# A nanobody interface with a Bacillota nucleotidyltransferase domain

The target is a polymerase beta nucleotidyltransferase domain-containing protein from Bacillota: MTSNFISVETIMEKITPIFEKYPINKAILFGSYAKGDATINSDVDLYIDTNGKLRGLDFVGLLEILVNTLEMDIDLIDKSHIEQDSLIMQEIENGGMVIYEKSKDYSKDN

The starting binder is a nanobody of 122 residues: EVQLVESGGGVVQPGGSLRLSCAASGFTLSTHSMYWYRQAAGIERELIASITKYGITIYADSVKGRFTISRDNSENTMYLQMNSLRAEDTGLYYCVKVNPNARASGGYFRVWGQGTLVTVSS

The site centres on target strands carrying the acidic D45 and D75, with D43 and D73 in adjoining loops. Nearby lie a helical face running from F59 to N68 and a largely hydrophobic patch that includes F30, I77 and I88. The binder meets this surface with its three CDR loops and part of its framework.

All structures and binding outcomes here are computer predictions rather than measurements. Numbering is sequential along each chain and follows no antibody scheme. Each variant is built on, and compared with, the best design so far, called the parent sequence.

## CDR1 and CDR3 at the polar contacts

The binder carrying S33A and R110K is predicted to outperform the parent sequence in binding the target. Binder S33 hydrogen-bonds to target D75, whereas alanine only grazes D73, I74 and D75. Lysine at 110 keeps arginine's salt bridge to target E64 and hydrogen bond to N68, while binder N101 loses its hydrogen bond to the target N4 backbone. These contacts do not explain the gain. Both substitutions are carried forward.

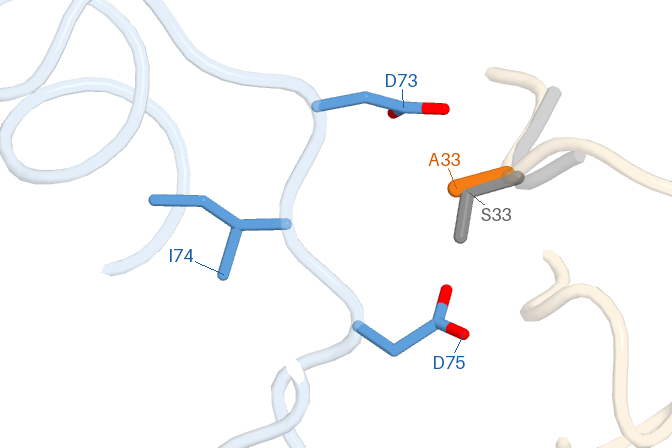
S33A beside target D73, I74 and D75, with the old side chain gray, the new one orange and target residues blue. Throughout, dashed lines are the polar contacts of just the one model drawn; the text counts only contacts that most of the models share.

## CDR2 and its neighbours

The T52H and Y54L variant shows far poorer predicted binding. In the parent sequence, T52 rests against target D75, and Y54 spreads across target F30, D45, D75, I77 and I88. The variant cannot be placed reliably on the target. Histidine may crowd the strand, and leucine may cover less surface than the aromatic ring.

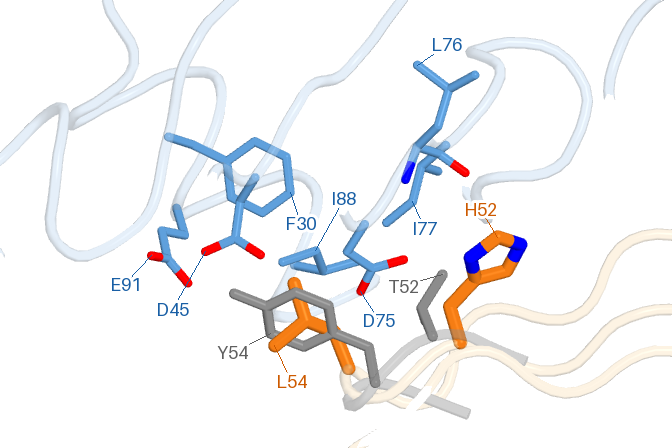
Y54L and T52H near target F30, D45, D75, I77 and I88.

In the S50G and Y54V variant, the modelled association with the target is much weaker than in the parent sequence. Binder S50 only brushes target L63, so the broad contact of Y54 seems the larger thing to lose, although glycine could also loosen the backbone. No dependable bound arrangement emerges to distinguish these explanations.

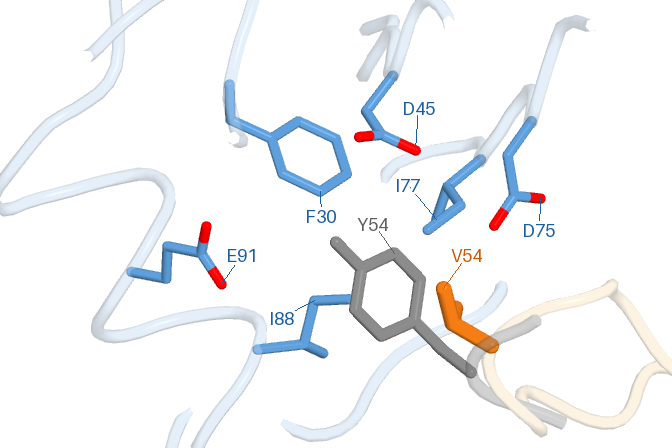
Y54V among target F30, D45, D75, I77 and I88.

With I58V and V98R, the binder is expected to underperform the parent sequence. The shorter valine at 58 keeps target F59 and V60 but no longer reaches H81. Arginine at 98 still lies against target V67 and D73, and its backbone gains a hydrogen bond to D73, yet its charge finds no salt bridge. Binder K53, Y54 and R103 also lose packing against target D43, D45 and E71, respectively, suggesting a wider disturbance of the fit.

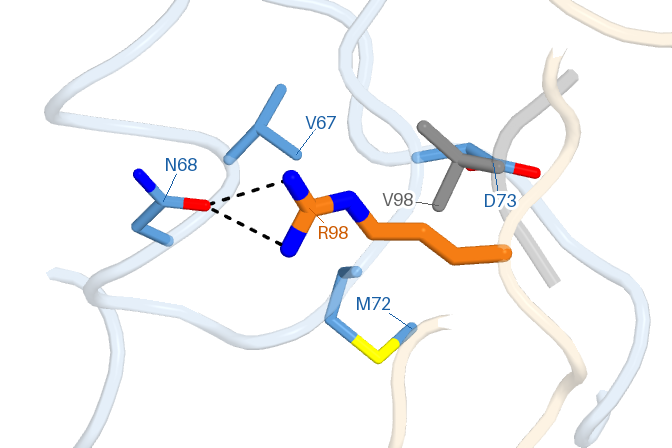
V98R beside target V67, N68, M72 and D73.

The T52K and F109M variant shows much poorer computed binding. The parent sequence sets T52 against target D75 and F109 against target N68 and E71, while the variant has no trustworthy placement. Lysine near an aspartate looks attractive on charge alone, but its long side chain also needs room.

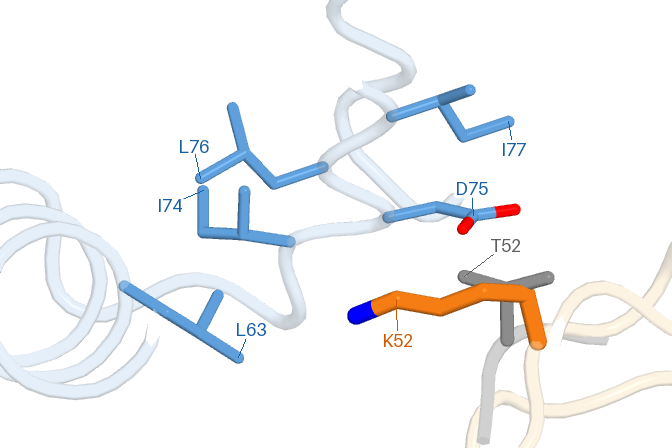
T52K near target L63 and the stretch from I74 to I77.

In the I56L and I58R variant, the predicted hold on the target is far weaker. Binder I56 normally nestles among target I77, H81, I82 and I88, and binder I58 meets target F59, V60 and H81. The new contacts are uncertain. Burying arginine on this mostly nonpolar surface is plausibly costly, and leucine's different branching may add to the problem.

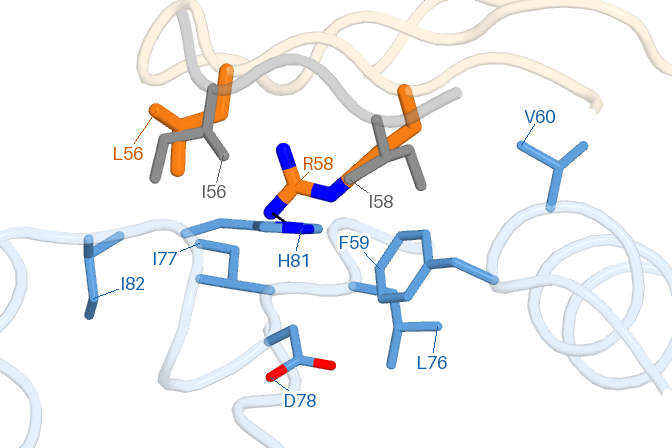
I58R and I56L near target F59, V60, I77, H81 and I82.

The binder carrying Y54W and I56L is predicted to fall far short of the parent sequence. Both original side chains touch target I77 and I88, and with both replaced, no convincing complex forms in the model. Each substitution preserves chemical class, which suggests that shape matters here as well as hydrophobicity.

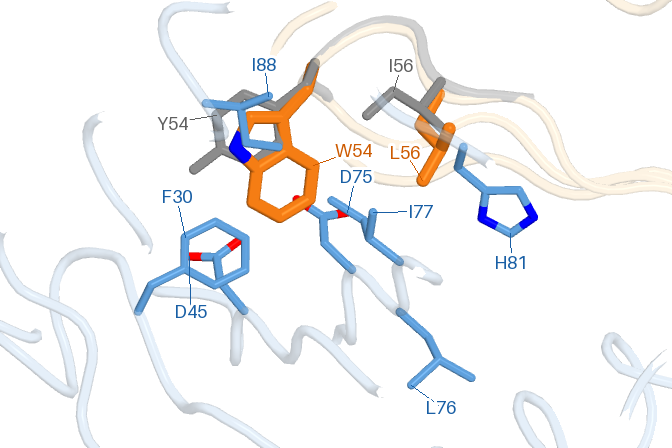
Y54W and I56L laid onto the earlier design's pose, near target F30, D75, I77, H81 and I88.

The A33V and Y59A variant shows far poorer modelled binding. Binder A33 lightly touches target D73 to D75, binder Y59 skims target V60, and the variant's position is unresolved. Such slight contacts explain little. Valine might be too bulky beside the strand, or the tyrosine might support the nanobody's own structure. The parent sequence still carries only S33A and R110K.

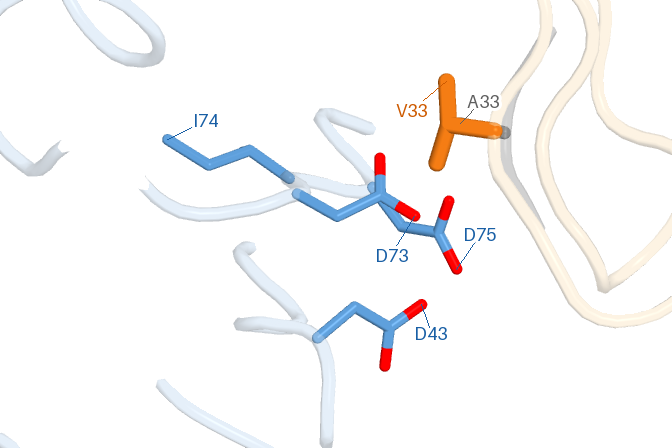
A33V laid onto the earlier design's pose, beside target D43, D73, I74 and D75.

## CDR3 and the central strand

In the Y108S variant, the predicted association with the target is far stronger than in the parent sequence. Neither tyrosine nor serine makes a lasting target contact, so the effect appears indirect. Binder K53 gains a salt bridge and a backbone hydrogen bond to target D75, and binder P100 gains packing against target I40. Meanwhile binder I58 loses target H81, and binder V98 loses target V67. Removing the ring may let CDR3 settle differently and reseat the binder. Y108S is kept.

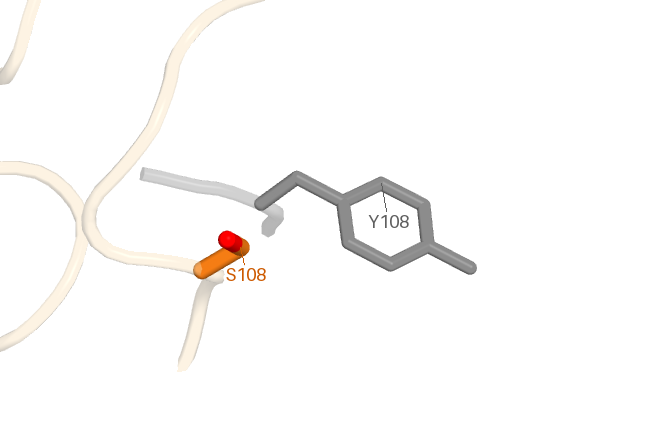
Y108S, with no target residue close enough to be drawn.

With A33E, the binder is expected to underperform the new parent sequence by a wide margin. The backbone of A33 now hydrogen-bonds to target D43, whereas the glutamate variant finds no reliable seat. A longer, negative side chain among target D43, D73 and D75 probably brings both crowding and repulsion.

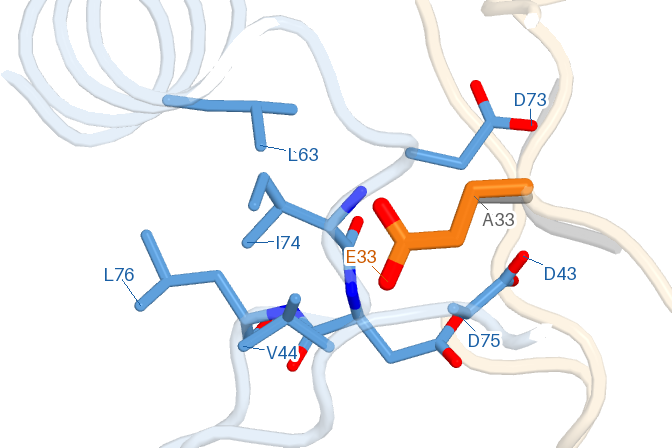
A33E laid onto the earlier design's pose, near target D43, D73 and D75.

The Y35W and T52M variant shows much poorer predicted binding. Binder Y35 lies against target L63, V67 and D73 and hydrogen-bonds to D73 and the I74 backbone, while binder T52 sits on target D75. The variant's contacts cannot be assigned. Both replacements are larger and lack a hydroxyl, so either could spoil a close fit.

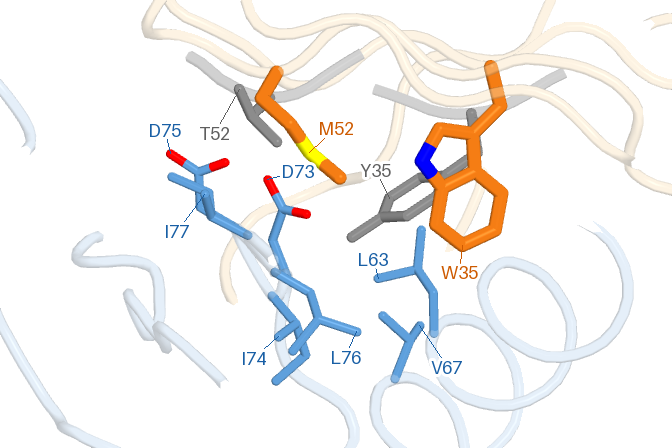
Y35W and T52M near target L63, V67, D73, I74 and D75.

In the V98L variant, the computed hold on the target is weaker than in the parent sequence. Valine contacts target M72 and D73, with a backbone hydrogen bond to D73. Leucine touches V67 and D73 but gives up M72 and that bond. Binder Y35 also loses target L63 and its bond to the I74 backbone, and binder K53 loses its backbone bond to target D75. The extra bulk may nudge the binder off the strand.

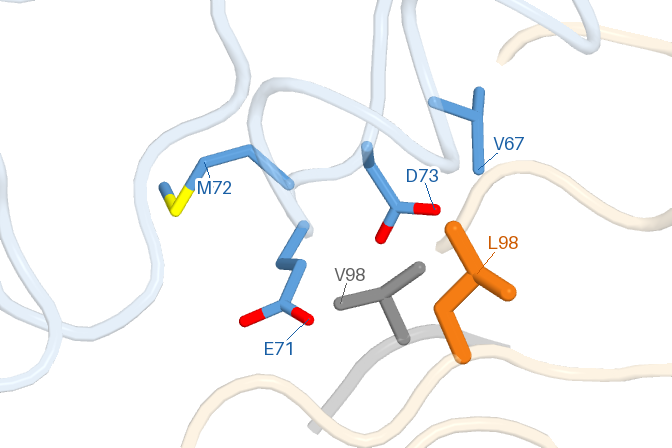
V98L beside target V67, E71, M72 and D73.

## CDR3 along the target's loops and helix

The binder carrying N101M and K110R is predicted to outperform the parent sequence. Asparagine at 101 only grazes target I40 and N41, whereas methionine settles against I40, a reasonable nonpolar pairing. Position 110 returns to arginine and keeps its hydrogen bond to target N68. Either substitution could account for the gain, and both are carried forward.

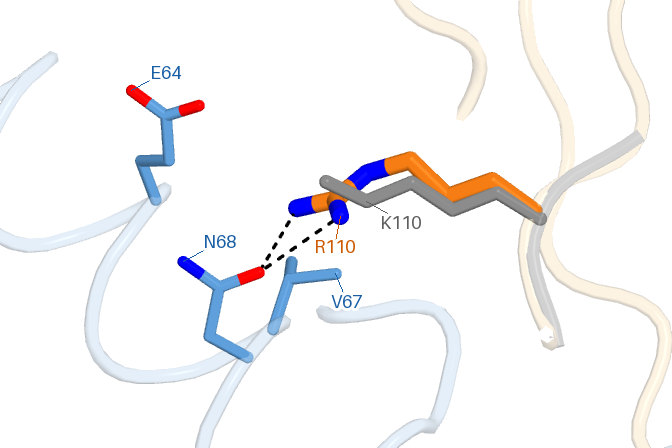
K110R beside target E64, V67 and N68.

The A104L variant shows essentially unchanged predicted binding. Alanine has no persistent target contact, while leucine reaches target N4, and binder R103 gains a hydrogen bond to that residue's backbone. Added contacts evidently need not improve a design, perhaps because this end of the target is flexible. The parent sequence keeps A104.

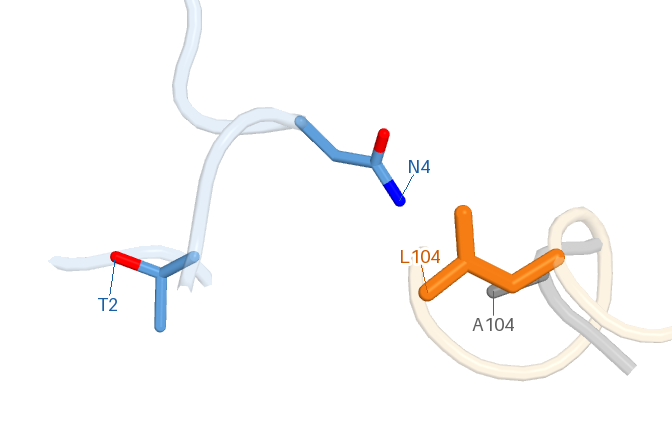
A104L near target T2 and N4.

In the R110S variant, the modelled association is far weaker than in the parent sequence. Arginine hydrogen-bonds to target N68, as lysine does, but serine makes no sustained contact. The position seems to need a long side chain that reaches the helix, and positive charge may help near target E64.

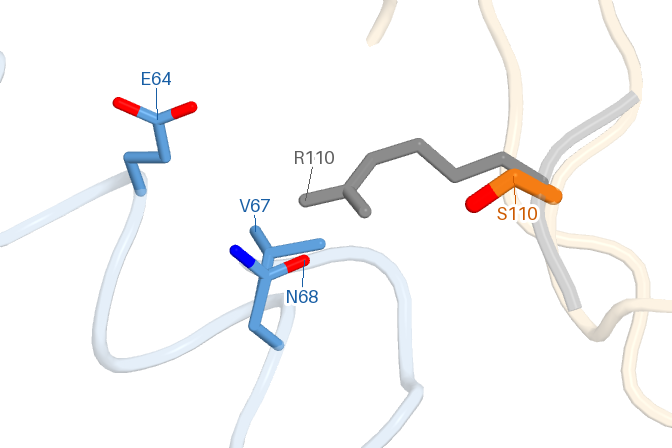
R110S beside target E64, V67 and N68.

## CDR1 and CDR2 around the aspartates

With T52K alone, the binder is predicted to fall far below the parent sequence. Threonine's contact with target D75 gives way to an unresolved complex. Here lysine is damaging without any accompanying substitution. Limited space is a likely reason, and it also fits the paired variants containing histidine or methionine at 52.

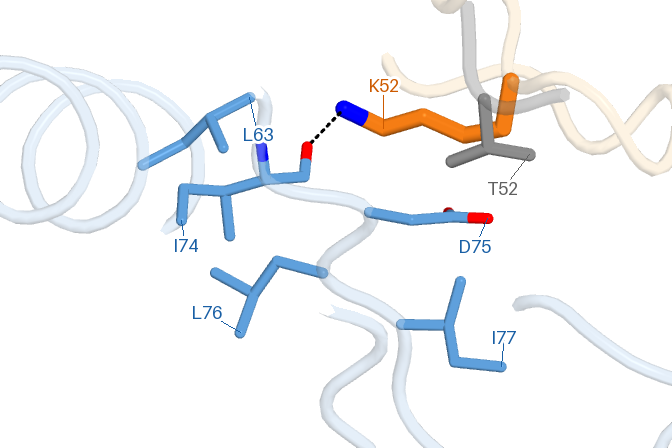
T52K near target L63, I74, D75, L76 and I77.

The A33H and Y35F variant shows far poorer computed binding. In the parent sequence, the A33 backbone bonds to target D43, and Y35 bonds to target D73 and the I74 backbone. The variant has no dependable placement. Phenylalanine lacks the hydroxyl for tyrosine's bonds, and histidine adds bulk at 33, but their effects cannot be separated.

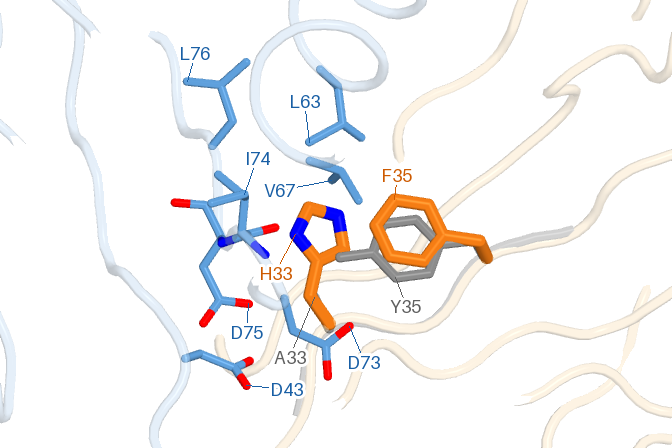
Y35F and A33H laid onto the earlier design's pose, near target D43, L63, V67, D73 and I74.

In the H32Y and R110K variant, the predicted hold on the target is weaker. Binder H32 rests on target N41 and hydrogen-bonds to D43, whereas tyrosine only skims N41 and D73. Lysine at 110 retains the bond to target N68. Binder A33 gains packing on target D73, and binder K53 gains packing and a salt bridge with target D43, but both lose their backbone hydrogen bonds, and binder Y35 loses packing on target D73. This pattern suggests a shift around CDR1, though it does not isolate H32Y.

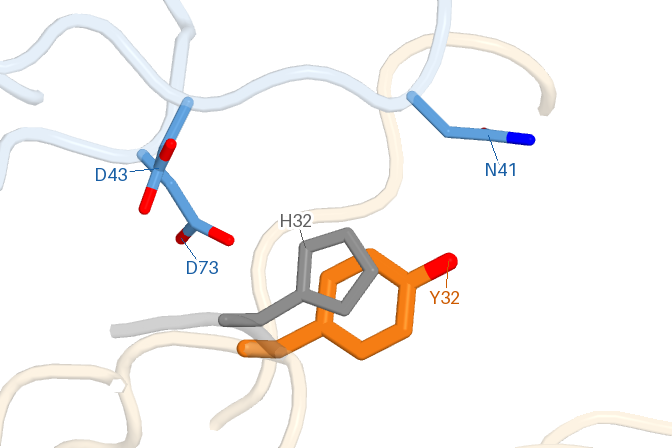
H32Y beside target N41, D43 and D73.

The binder carrying Y54H and F109M is expected to bind far less well than the parent sequence. Y54 covers target F30, D45, D75, I77 and I88 and hydrogen-bonds to D45, while histidine only brushes the aspartates. Methionine at 109 preserves contact with target V67 and E71. Binder H32 and A33 lose their bonds to target D43, which pairs with binder K53 instead. Binder Y35 also loses target V67, while binder I58 regains target H81. The loss of tyrosine's coverage seems the likelier cause, although F109M may contribute.

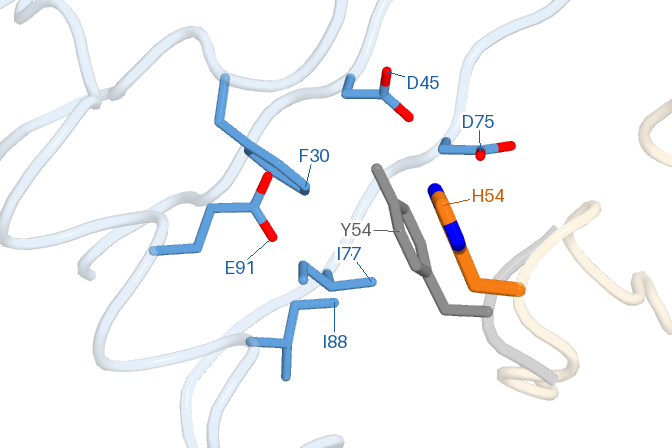
Y54H among target F30, D45, D75, I77 and I88.

## The interface as a whole

The best design differs from the start by S33A, N101M and Y108S, with arginine restored at 110, and is predicted to bind far better through a confidently modelled interface.

Its sequence is: EVQLVESGGGVVQPGGSLRLSCAASGFTLSTHAMYWYRQAAGIERELIASITKYGITIYADSVKGRFTISRDNSENTMYLQMNSLRAEDTGLYYCVKVNPMARASGGSFRVWGQGTLVTVSS

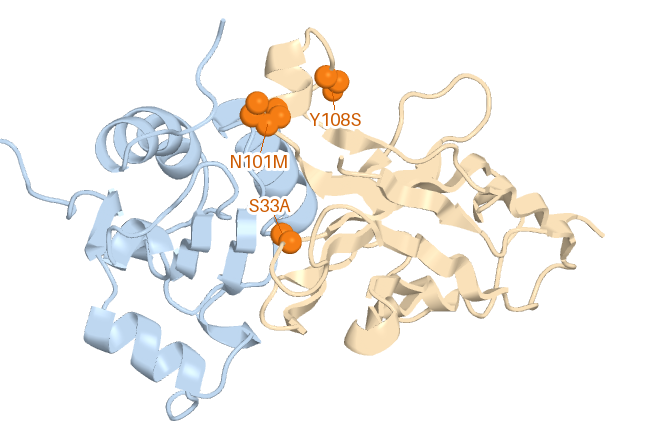
The whole final complex, with the target pale blue, the binder pale orange and the side chains that differ from the start as orange spheres.

The predictions favor a binder that fits closely against the target's aspartates. On the binder, H32 and the backbone of a small A33 engage target D43, while Y35 and the backbone of a compact V98 engage target D73. Binder T52 fits against target D75, binder K53 pairs with target D45 and D75, and binder K97 pairs with target D73.

Around this polar centre, they favor tyrosine at binder position 54 and isoleucines at 56 and 58 to cover the target's nonpolar surfaces, with framework Y37 and L47 against the helix. The support for 54, 56 and 58 comes from paired substitutions. In CDR3, they favor serine over tyrosine at 108 and a long, basic side chain at 110, and methionine at 101 appears compatible with target I40.

The changes to avoid, according to these predictions, are added bulk at binder positions 33, 52 and 98, negative charge at 33, a short side chain at 110, and replacement of Y35 or Y54. Even on this acidic site, an added positive charge appears to be no substitute for a side chain that fits.